The target was a toxin from Cyanophyceae.

Target sequence: MSKEHRNVKLTLQAEEEFLEIYLYGKENWGKERAELFIIALYERFRLLCNNPEIGRKRDEFYPGCRSWIFENYVIFYQIKDTELEIIGVIHGSKDINLSR

Starting nanobody (numbered sequentially, not by an antibody scheme): QVQLVESGGGLVQAGGSLRLSCAASGRTFSILFMGWFRQAPGKEREFVAAIFWKSGSTYYADSVKGRFTISRDNAKNTVYLQMNSLKPEDTAVYYCAAAARRYDDSEDSVDLDYWGQGTQVTVSS

Structure prediction before any mutation:
């Protein structure tokens, strides 16, 4: 409620990952399931905007980094004044490499 | 910048209908999907409906299936939410949202979350 106007912003890495998830899903799950997953992922970003401190602190990757598990993915993000910045959306089986 | 402007909220009796509109303004952007989310007092914001821009595919929360219909006017970059058979449980602020990319003059744009100011829907018993 207090931060419901906070915008979701994606770094270039997170944008690429978001697109890769969508394209992978269309090819492997079908258009309908991929699009539903994208809506669900977007909704999760908005949920984090409302209560951004629920994510686990992950300062070892990036100062101020937090993480949240969603399905087989881990959302990495940073809290800013007017935005929630998504730093990465990384499959849980992959090595974590976050760049800004 | 993409700006979203909602309209069509109001007070209606249970069983009634309302039609929400949301116009996206701004130049040089590509929309992935547009949709509606809602938030009732004391509750978390929840998904209501979405339409994917290229495919035209529509998706609904289980609580509104069969009663709500999302549609679009591509020429106006506008989405509509026709809400029929309204229930007191549908009372909420309804937010239009878009997942869209916009190219900045100074650098390539990062996909941005665009969010309207909200329009109140109140369904009386």
């Amino acid at each position: 409620m207090s931060k419901e106007h906070r915008n979701v912003k994606l770094t270039l890495q997170a944008e690429e990952e978001f697109l890769e998830i969508y394209l992978y899903g269309k090819e492997n799950w079908g258009k309908e399931r991929a699009e539903l997953f994208i809506i669900a992922l977007y909704e999760r970003f908005r949920l984090l905007c409302n209560n951004p401190e629920i994510g686990r602190k992950r300062d070892e990757f990036y100062p101020g980094c937090r993480s949240w598990i969603f399905e087989n993915y881990v959302i990495f993000y940073q809290i800013k004044d007017t935005e929630l910045e998504i730093i990465g959306v990384i499959h849980g089986s992959k090595d974590i490499n976050l760049s800004r | 910048q993409v700006q979203l402007v909602e309209s069509g909220g109001g007070l209606v009796q249970a069983g009634g209908s309302l039609r929400l509109s949301c116009a996206a303004s701004g130049r040089t952007f590509s929309i992935l999907f547009m949709g509606w989310f809602r938030q009732a007092p004391g509750k978390e914001r929840e998904f209501v409906a979405a339409i994917f821009w290229k495919s035209g595919s529509t998706y609904y929360a289980d609580s509104v299936k069969g009663r709500f219909t999302i549609s679009r006017d591509n020429a106006k970059n506008t989405v509509y939410l026709q809400m029929n058979s309204l229930k007191p449980e549908d009372t909420a602020v309804y937010y239009c949202a878009a997942a869209a990319r916009r190219y900045d003059d100074s650098e390539d744009s990062v996909d941005l979350d665009y969010w309207g100011q909200g329009t109140q829907v109140t369904v009386s018993s």

All structures and binding effects here are computational predictions, and none was measured experimentally.

## Design 1

F33W+V110N+D113I changed three binder residues. F33, in CDR1, had packed against target I38 and Y42, and V110, in CDR3, had grazed target L10, L12 and E15. D113, also in CDR3, had paired backbones with target V8, hydrogen-bonded to Y42 and formed a salt bridge with R46.

The predicted binding call was a loss against the starting design, which remained the current lead. No reliable pose emerged. Isoleucine cannot make the aspartate's polar side-chain contacts, which may have contributed.

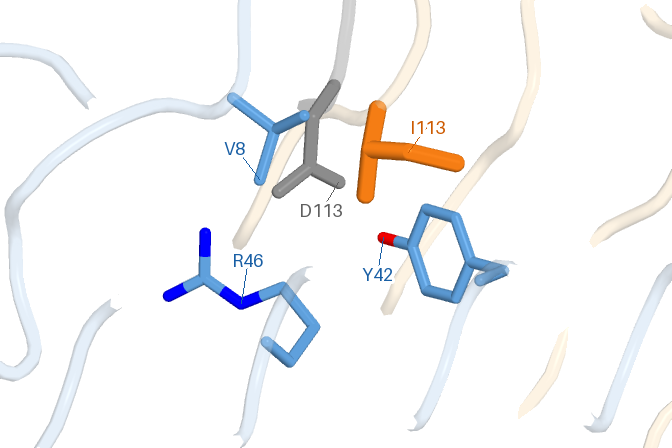
D113I laid onto the earlier pose near target V8, Y42 and R46, with the old side chain gray, the new one orange and target residues blue. These views use one predicted model apiece and draw its polar contacts as dashes; only those that persist from model to model count as bonds in the text.

## Design 2

A50S+A99T+S109A replaced two small contact residues: A50 in CDR2 had rested on target I39, and A99 in CDR3 on target Y42. Binder S109 had no stable partner.

The mutant's predicted binding was greatly diminished, and it could not be placed with confidence. Adding hydroxyls against a largely hydrophobic helix face was a plausible cost.

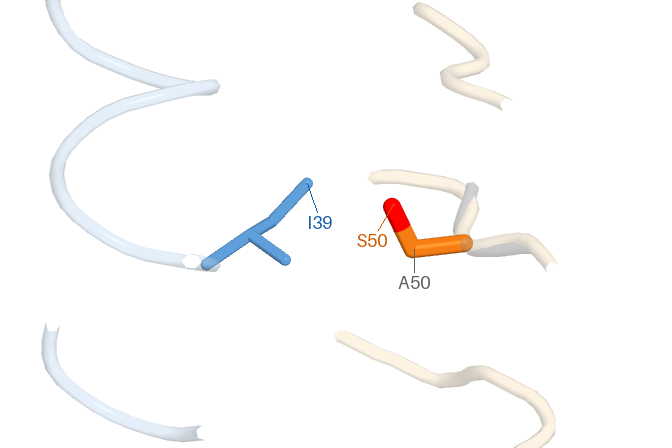
A50S laid onto the earlier pose beside target I39.

## Design 3

Y59D+R101P+V110L altered CDR2 and CDR3. Y59 had lain across target E32, E35, L36 and I39, hydrogen-bonding to E35. R101 had formed a salt bridge with target E15, while V110 made only glancing contact.

Set against the current lead, the variant's predicted affinity came out behind, with no dependable pose. Placing a negative charge near two target glutamates while removing a positive one near a third probably worked against it.

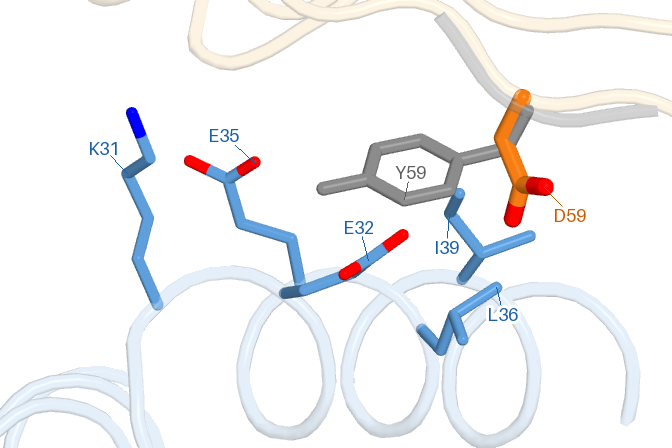
Y59D laid onto the earlier pose near target E32, E35, L36 and I39.

## Design 4

S109T+V110L+D111T changed three consecutive CDR3 residues. S109 and D111 had no persistent contacts, and V110 had only brushed target L10, L12 and E15.

Essentially no effect on affinity was expected, and the starting design stayed. Binder L110 paired backbones with target L10 and packed on L12 and E15. Binder T109 met target K9, and T111 grazed V8 and K9. The loop could evidently lie along this target strand, though the added contacts brought no clear benefit.

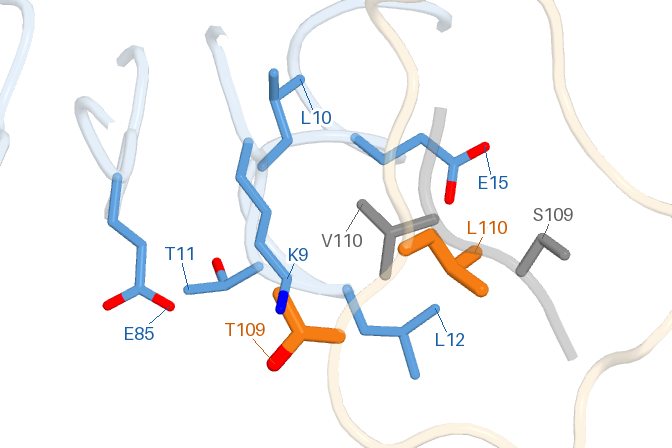
V110L and S109T beside target K9, L10, L12 and E15.

## Design 5

F33M+S55D+Y59F involved three residues facing the target helix. F33 had packed on target I38 and Y42, and S55 and Y59 in CDR2 had both hydrogen-bonded to target E35.

When these changes were introduced, predicted binding was sharply weakened and the pose became uncertain. Target E35 stood to lose two hydrogen-bond donors and gain a like-charged neighbour, a likely penalty alongside the loss of the ring at binder position 33.

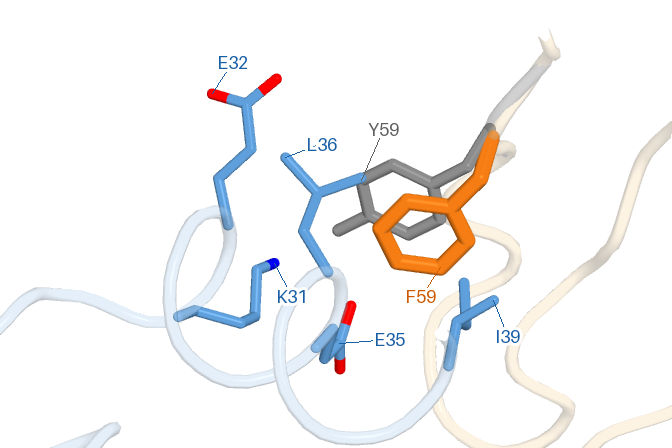
Y59F laid onto the earlier pose near target E32, E35, L36 and I39.

## Design 6

A50L+S57K+D113I enlarged two CDR2 residues and removed a CDR3 charge. A50 had touched target I39, S57 had skimmed target K31 and E35, and D113 had engaged target V8, Y42 and R46.

The computed call was a large loss, without a trustworthy pose. As in design 1, isoleucine could not have kept the salt bridge to target R46, and leucine may also have crowded target I39.

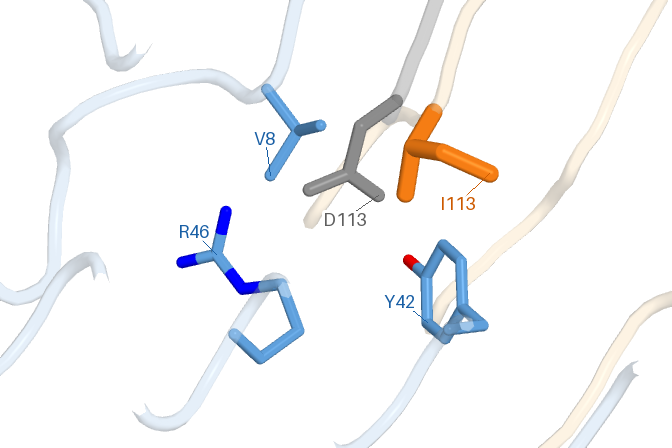
D113I laid onto the earlier pose near target V8, Y42 and R46.

## Design 7

S106D+S109T+V110L stayed within CDR3. Neither serine had a lasting contact, and V110 had lightly touched target L10, L12 and E15.

Predicted binding of this mutant was diminished, and no pose was convincing. Design 4 had shared two of these changes and held level, so the difference lay in adding S106D, omitting D111T, or both. Contacts offered no explanation.

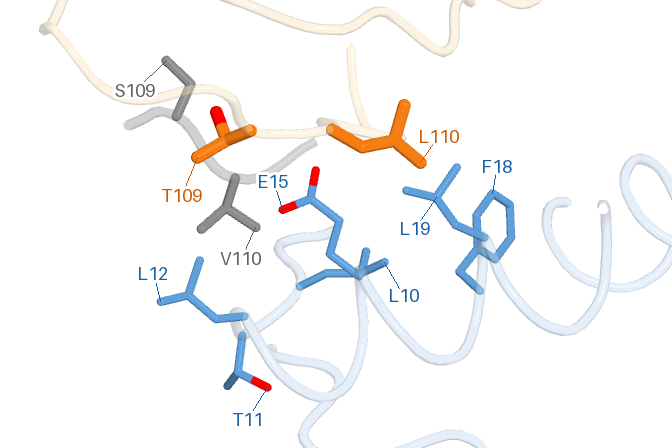
V110L and S109T laid onto the earlier pose near target L10, T11, L12 and E15.

## Design 8

D108P+V110T+D113E also lay in CDR3. D108 had no regular partner, V110 had grazed the target around L10, and D113 had bonded to target V8, Y42 and R46.

The variant's predicted affinity came out far ahead, and it became the current lead. Binder P108 and T110 made backbone hydrogen bonds with target L12 and L10, respectively. Binder E113 kept the Y42 hydrogen bond and R46 salt bridge, bonded to the V8 backbone and reached N7.

Elsewhere, binder L32 and R101 gained contact with target L19. Binder R45 no longer sat near the like charge of target R46, and binder A50 left target I39. Proline and the branched threonine may have steadied the loop against the strand while the longer acid preserved its anchor, but no single change could be credited.

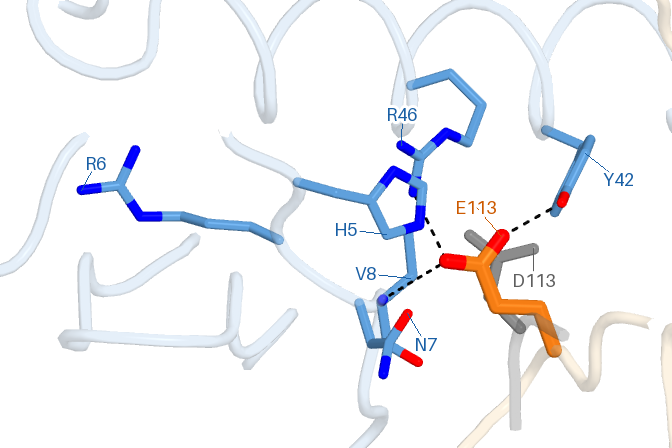
D113E beside target N7, V8, Y42 and R46.

## Design 9

F29S+A99I+D111N was made on the new lead. There, F29 in CDR1 and A99 had no consistent contacts, while D111 formed a salt bridge with target K9.

The expected effect on affinity was beneficial, and all three changes were carried forward. Binder I99 packed on target Y42, N111 kept touching target K9 without the salt bridge, and S29 remained free. Binder F33 also gained target I39, and binder L112 gained target F18. Fuller hydrophobic packing may have outweighed the lost charge pair.

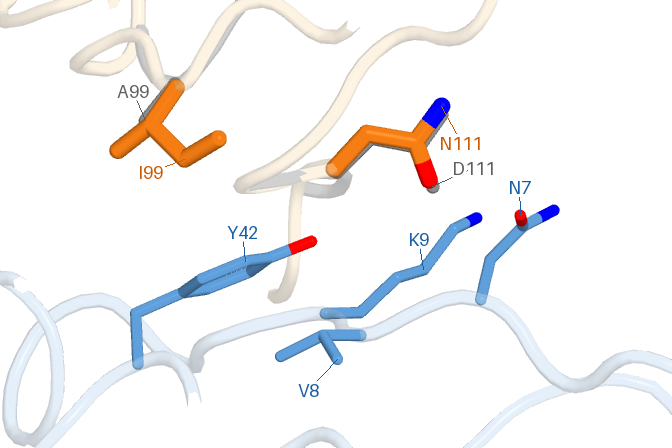
D111N and A99I beside target K9 and Y42.

## Design 10

L32I+Y59R+N111D touched all three CDRs. L32 had packed on target L19 and N111 on target K9. Y59 had covered target E35, L36 and I39 and hydrogen-bonded to E35.

With these changes in the current lead, modelled binding was severely weakened. Binder R59 shifted toward target I39 and A40 and formed a salt bridge with E43, abandoning E35 and L36. Binder I32 only grazed target F18 and L19, and D111 touched target K9 without regaining its salt bridge. The new charge pair apparently could not replace the tyrosine's fit and the leucine's packing.

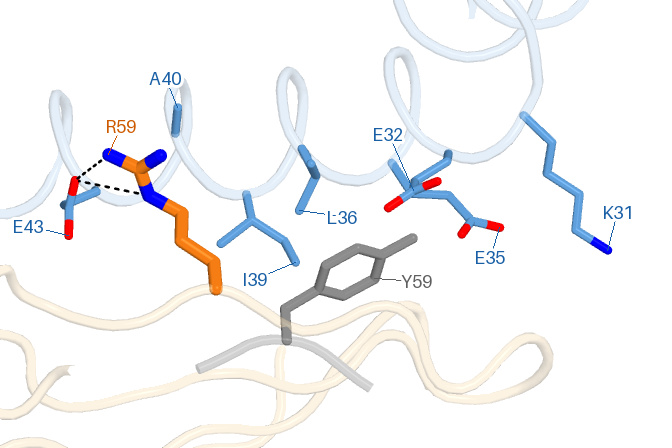
Y59R among target E35, L36, I39, A40 and E43.

## Design 11

Y59S+R102L+L112N replaced three well-connected residues. Y59 had spanned target E35, L36 and I39. In CDR3, R102 had bonded to the target L10 backbone, packed on L12 and formed a salt bridge with E15. L112 had paired backbones with target V8 and nestled among V8, L10, F18, Y42 and F45.

The predicted call was a large loss. Binder S59 retained only target I39, and L102 touched target K9 and kept a backbone bond to E15 but no salt bridge. Binder N112 hydrogen-bonded to target L10 and E15 yet left the aromatic cluster, and binder P108 and S109 lost their hydrogen bonds. New polar contacts seemed a poor trade for a buried leucine.

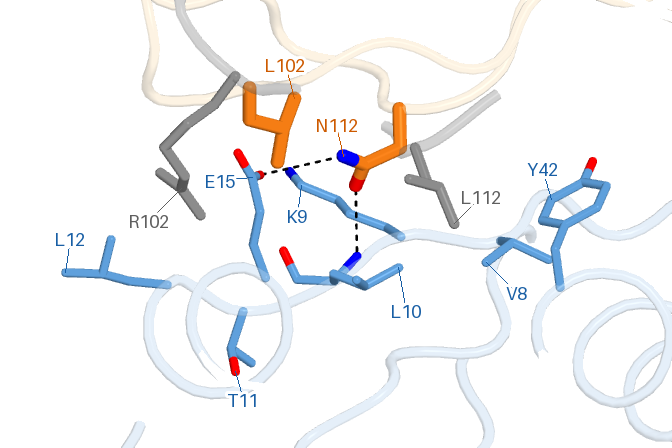
L112N and R102L near target V8, L10, E15 and Y42.

## Design 12

F33N+S57F+E113V altered a contact in each CDR. F33 had packed on target I38, I39 and Y42, and S57 had hydrogen-bonded to target E35. E113 had bonded to target V8, Y42 and R46.

The mutant's computed binding was strongly diminished, with no secure pose. Each change reversed the local chemistry, putting a polar group on the hydrophobic patch and nonpolar groups at hydrogen-bonding sites, so any could have been responsible.

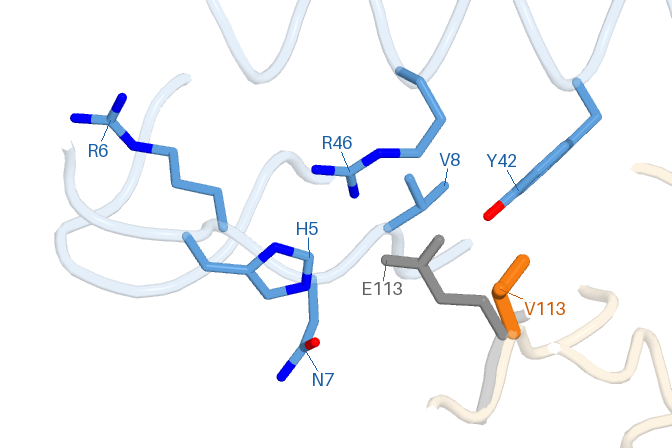
E113V laid onto the earlier pose near target V8, Y42 and R46.

## Design 13

R101K+R102E+T110V changed CDR3 alone. R101 had just reached target E15 and L19, R102 had held the salt bridge to E15, and T110 had paired backbones with target L10.

Against the current lead, predicted affinity came out behind. Binder K101 packed on target E15 and L19, and V110 preserved the backbone pairing. Binder E102 kept only its backbone bond to target E15, and binder P108 lost its bond to target L12. Charge reversal beside E15 was the likeliest cause.

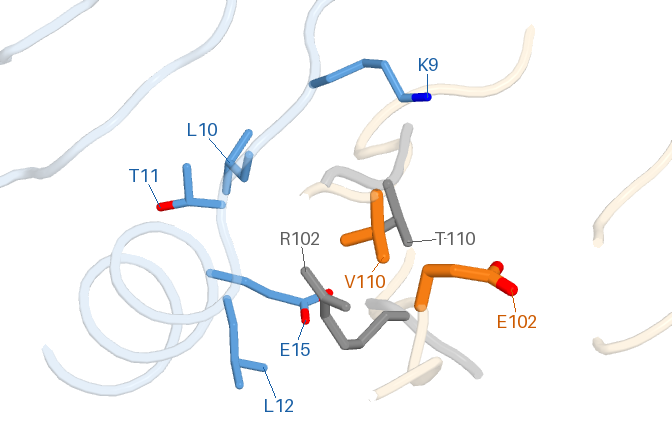
R102E and T110V near target L10, L12 and E15.

## Design 14

F33L+R102I+P108E combined one CDR1 change with two in CDR3. F33 had covered target I38, I39 and Y42, R102 had engaged target L10, L12 and E15, and P108 had bonded to the L12 backbone.

The expected effect on affinity was highly detrimental, and the placement was unreliable. Losing the ring, the salt bridge and proline's rigidity together may have loosened the hold on both helix and strand.

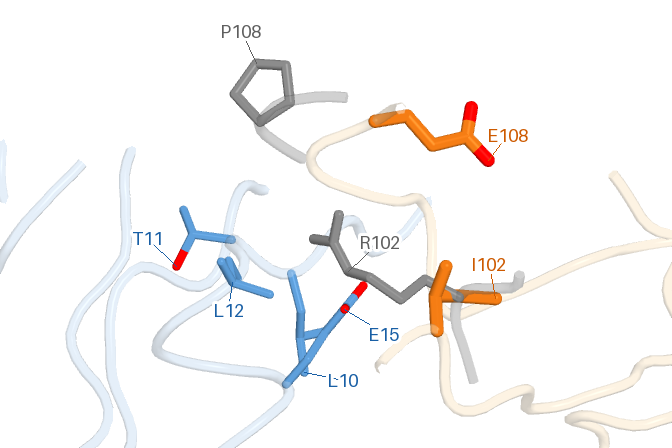
R102I and P108E laid onto the earlier pose near target L10, L12 and E15.

## Design 15

R102H+P108H+S109H put three histidines into CDR3. R102 had paired with the charge of target E15, P108 with the target L12 backbone, and S109 had hydrogen-bonded to target E85.

Once these were introduced, predicted binding was greatly weakened. Binder H102 made no stable contact, H108 merely brushed target T11 and L12, and H109 lay on target K9 instead of E85. Histidine, shorter than arginine and mostly uncharged, seemed unable to stand in at position 102, and the other two bonds disappeared as well.

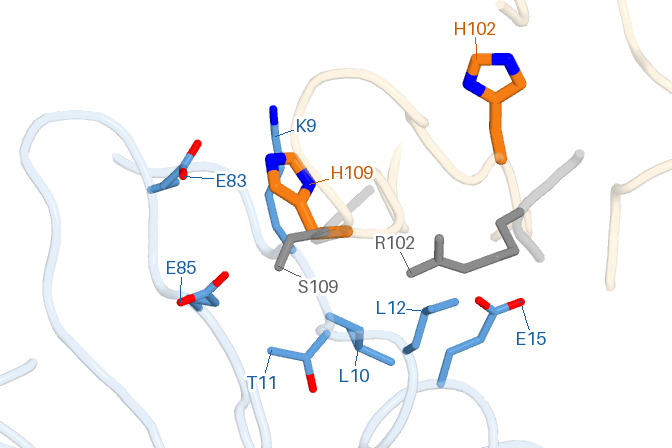
S109H and R102H near target K9, L12, E15 and E85.

## Design 16

F52H+S109R+T110S affected CDR2 and CDR3. F52 had packed on target E35 and I39, S109 had bonded to target E85, and T110 to the target L10 backbone.

The modelled call was a large loss, and no pose could be trusted. A more polar ring may have suited target I39 poorly, and arginine may have been too bulky for the serine's place.

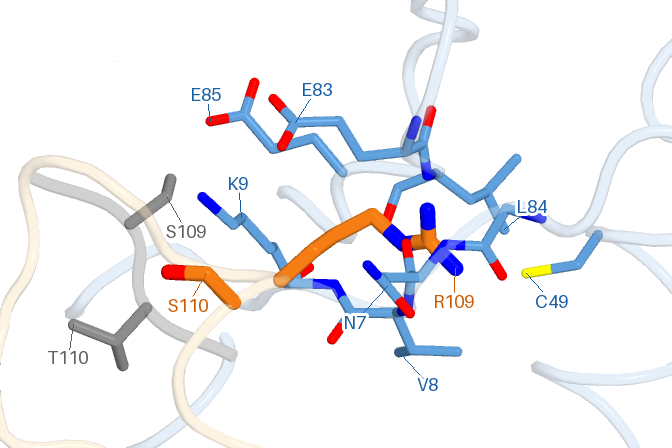
S109R and T110S laid onto the earlier pose near target V8, K9 and E85.

## Design 17

I99R+R101E+S109P changed three CDR3 residues. I99 had packed on target Y42, R101 had skimmed target E15 and L19, and S109 had bonded to target E85.

The mutant's predicted binding was much diminished, and the nanobody adopted a different pose. Binder R99 packed on target L36 and F37 and formed a salt bridge with E71. Binder E101 grazed target R44, and P109 had no steady partner. The new charges probably fitted the original site badly.

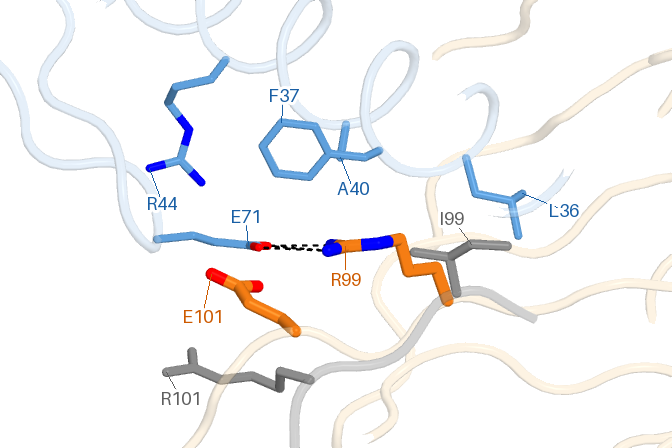
I99R and R101E near target L36, F37, R44 and E71, with the old binder laid onto the new pose.

## Design 18

M34I+Y103S+D105S involved residues with little direct contact. M34 in CDR1 and Y103 in CDR3 had no stable partners, and D105 had just touched target L12.

The variant's predicted affinity came out ahead, making it the current lead. None of the new residues contacted the target steadily, and binder R102 even lost its bond to the target L10 backbone. The contacts did not explain the gain, which might have reflected loop shape or internal packing.

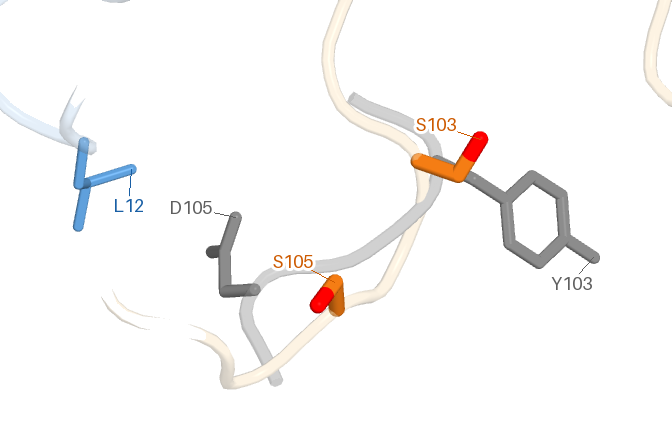
D105S and Y103S near target L12.

## Design 19

L32M+F52L+S109P was made on that lead. L32 had packed on target L19, and F52 on target Y22, E35, I38 and I39. S109 had touched target K9 and hydrogen-bonded to E85.

The expected effect on affinity was strongly detrimental, with no credible pose. Leucine probably covered less of the target than phenylalanine had, and proline could not supply the serine's hydroxyl.

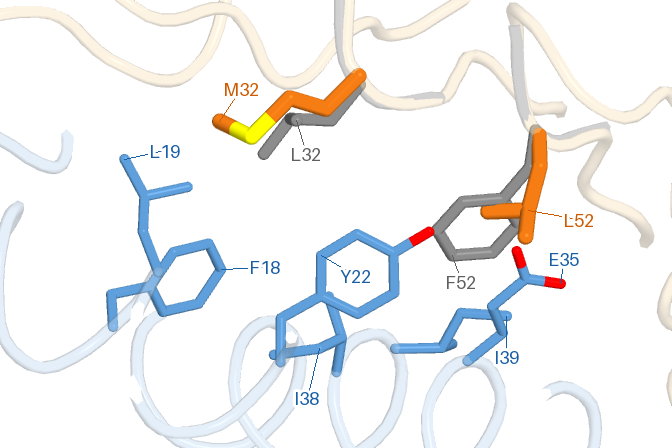
F52L and L32M laid onto the earlier pose near target L19, Y22, E35, I38 and I39.

## What the predictions favored

Design 18 was the best overall, with a confidently modelled interface and predicted binding far better than the start. It carried F29S+M34I+A99I+Y103S+D105S+D108P+V110T+D111N+D113E.

Final sequence: QVQLVESGGGLVQAGGSLRLSCAASGRTSSILFIGWFRQAPGKEREFVAAIFWKSGSTYYADSVKGRFTISRDNAKNTVYLQMNSLKPEDTAVYYCAAIARRSDSSEPSTNLEYWGQGTQVTVSS

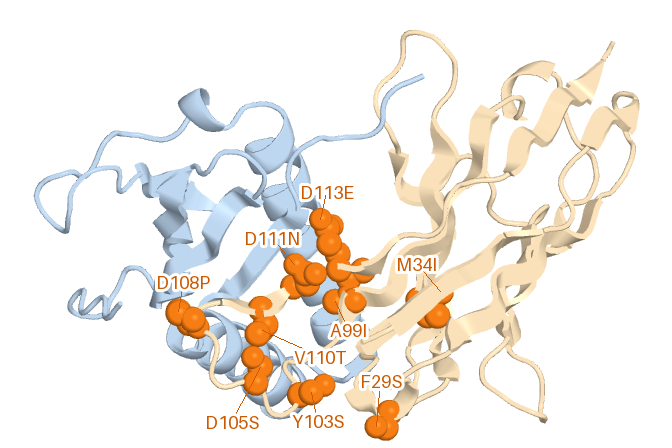
The final complex, with the target pale blue, the binder pale orange and side chains that differ from the start as orange spheres.

Changes always came in threes, so each positional preference was an inference. On the target helix around I38, I39 and Y42, the predictions favored hydrophobic cover from binder F33, F52 and I99, supported by framework F37 and F47. Target E35 suited the hydroxyls of binder S55, S57 and Y59, whose ring also covered target L36 and I39. Binder L32 packed on target L19.

Along the target strand, they favored a CDR3 that paired backbones, with binder P108, T110 and L112 meeting target L12, L10 and V8. The L112 side chain filled the hydrophobic cluster by target Y42 and F45. Around this, the favored pattern was arginine at binder 102 for target E15, a small hydroxyl at 109 for target E85, and an acid at 113, glutamate in the best designs, for target Y42 and R46.

Every design that replaced binder F33, F52, Y59 or R102, or made position 113 hydrophobic, was predicted to bind worse. The predictions also argued against acids facing target E15 or E35, polar groups in the hydrophobic patches, and giving up established packing for a new salt bridge.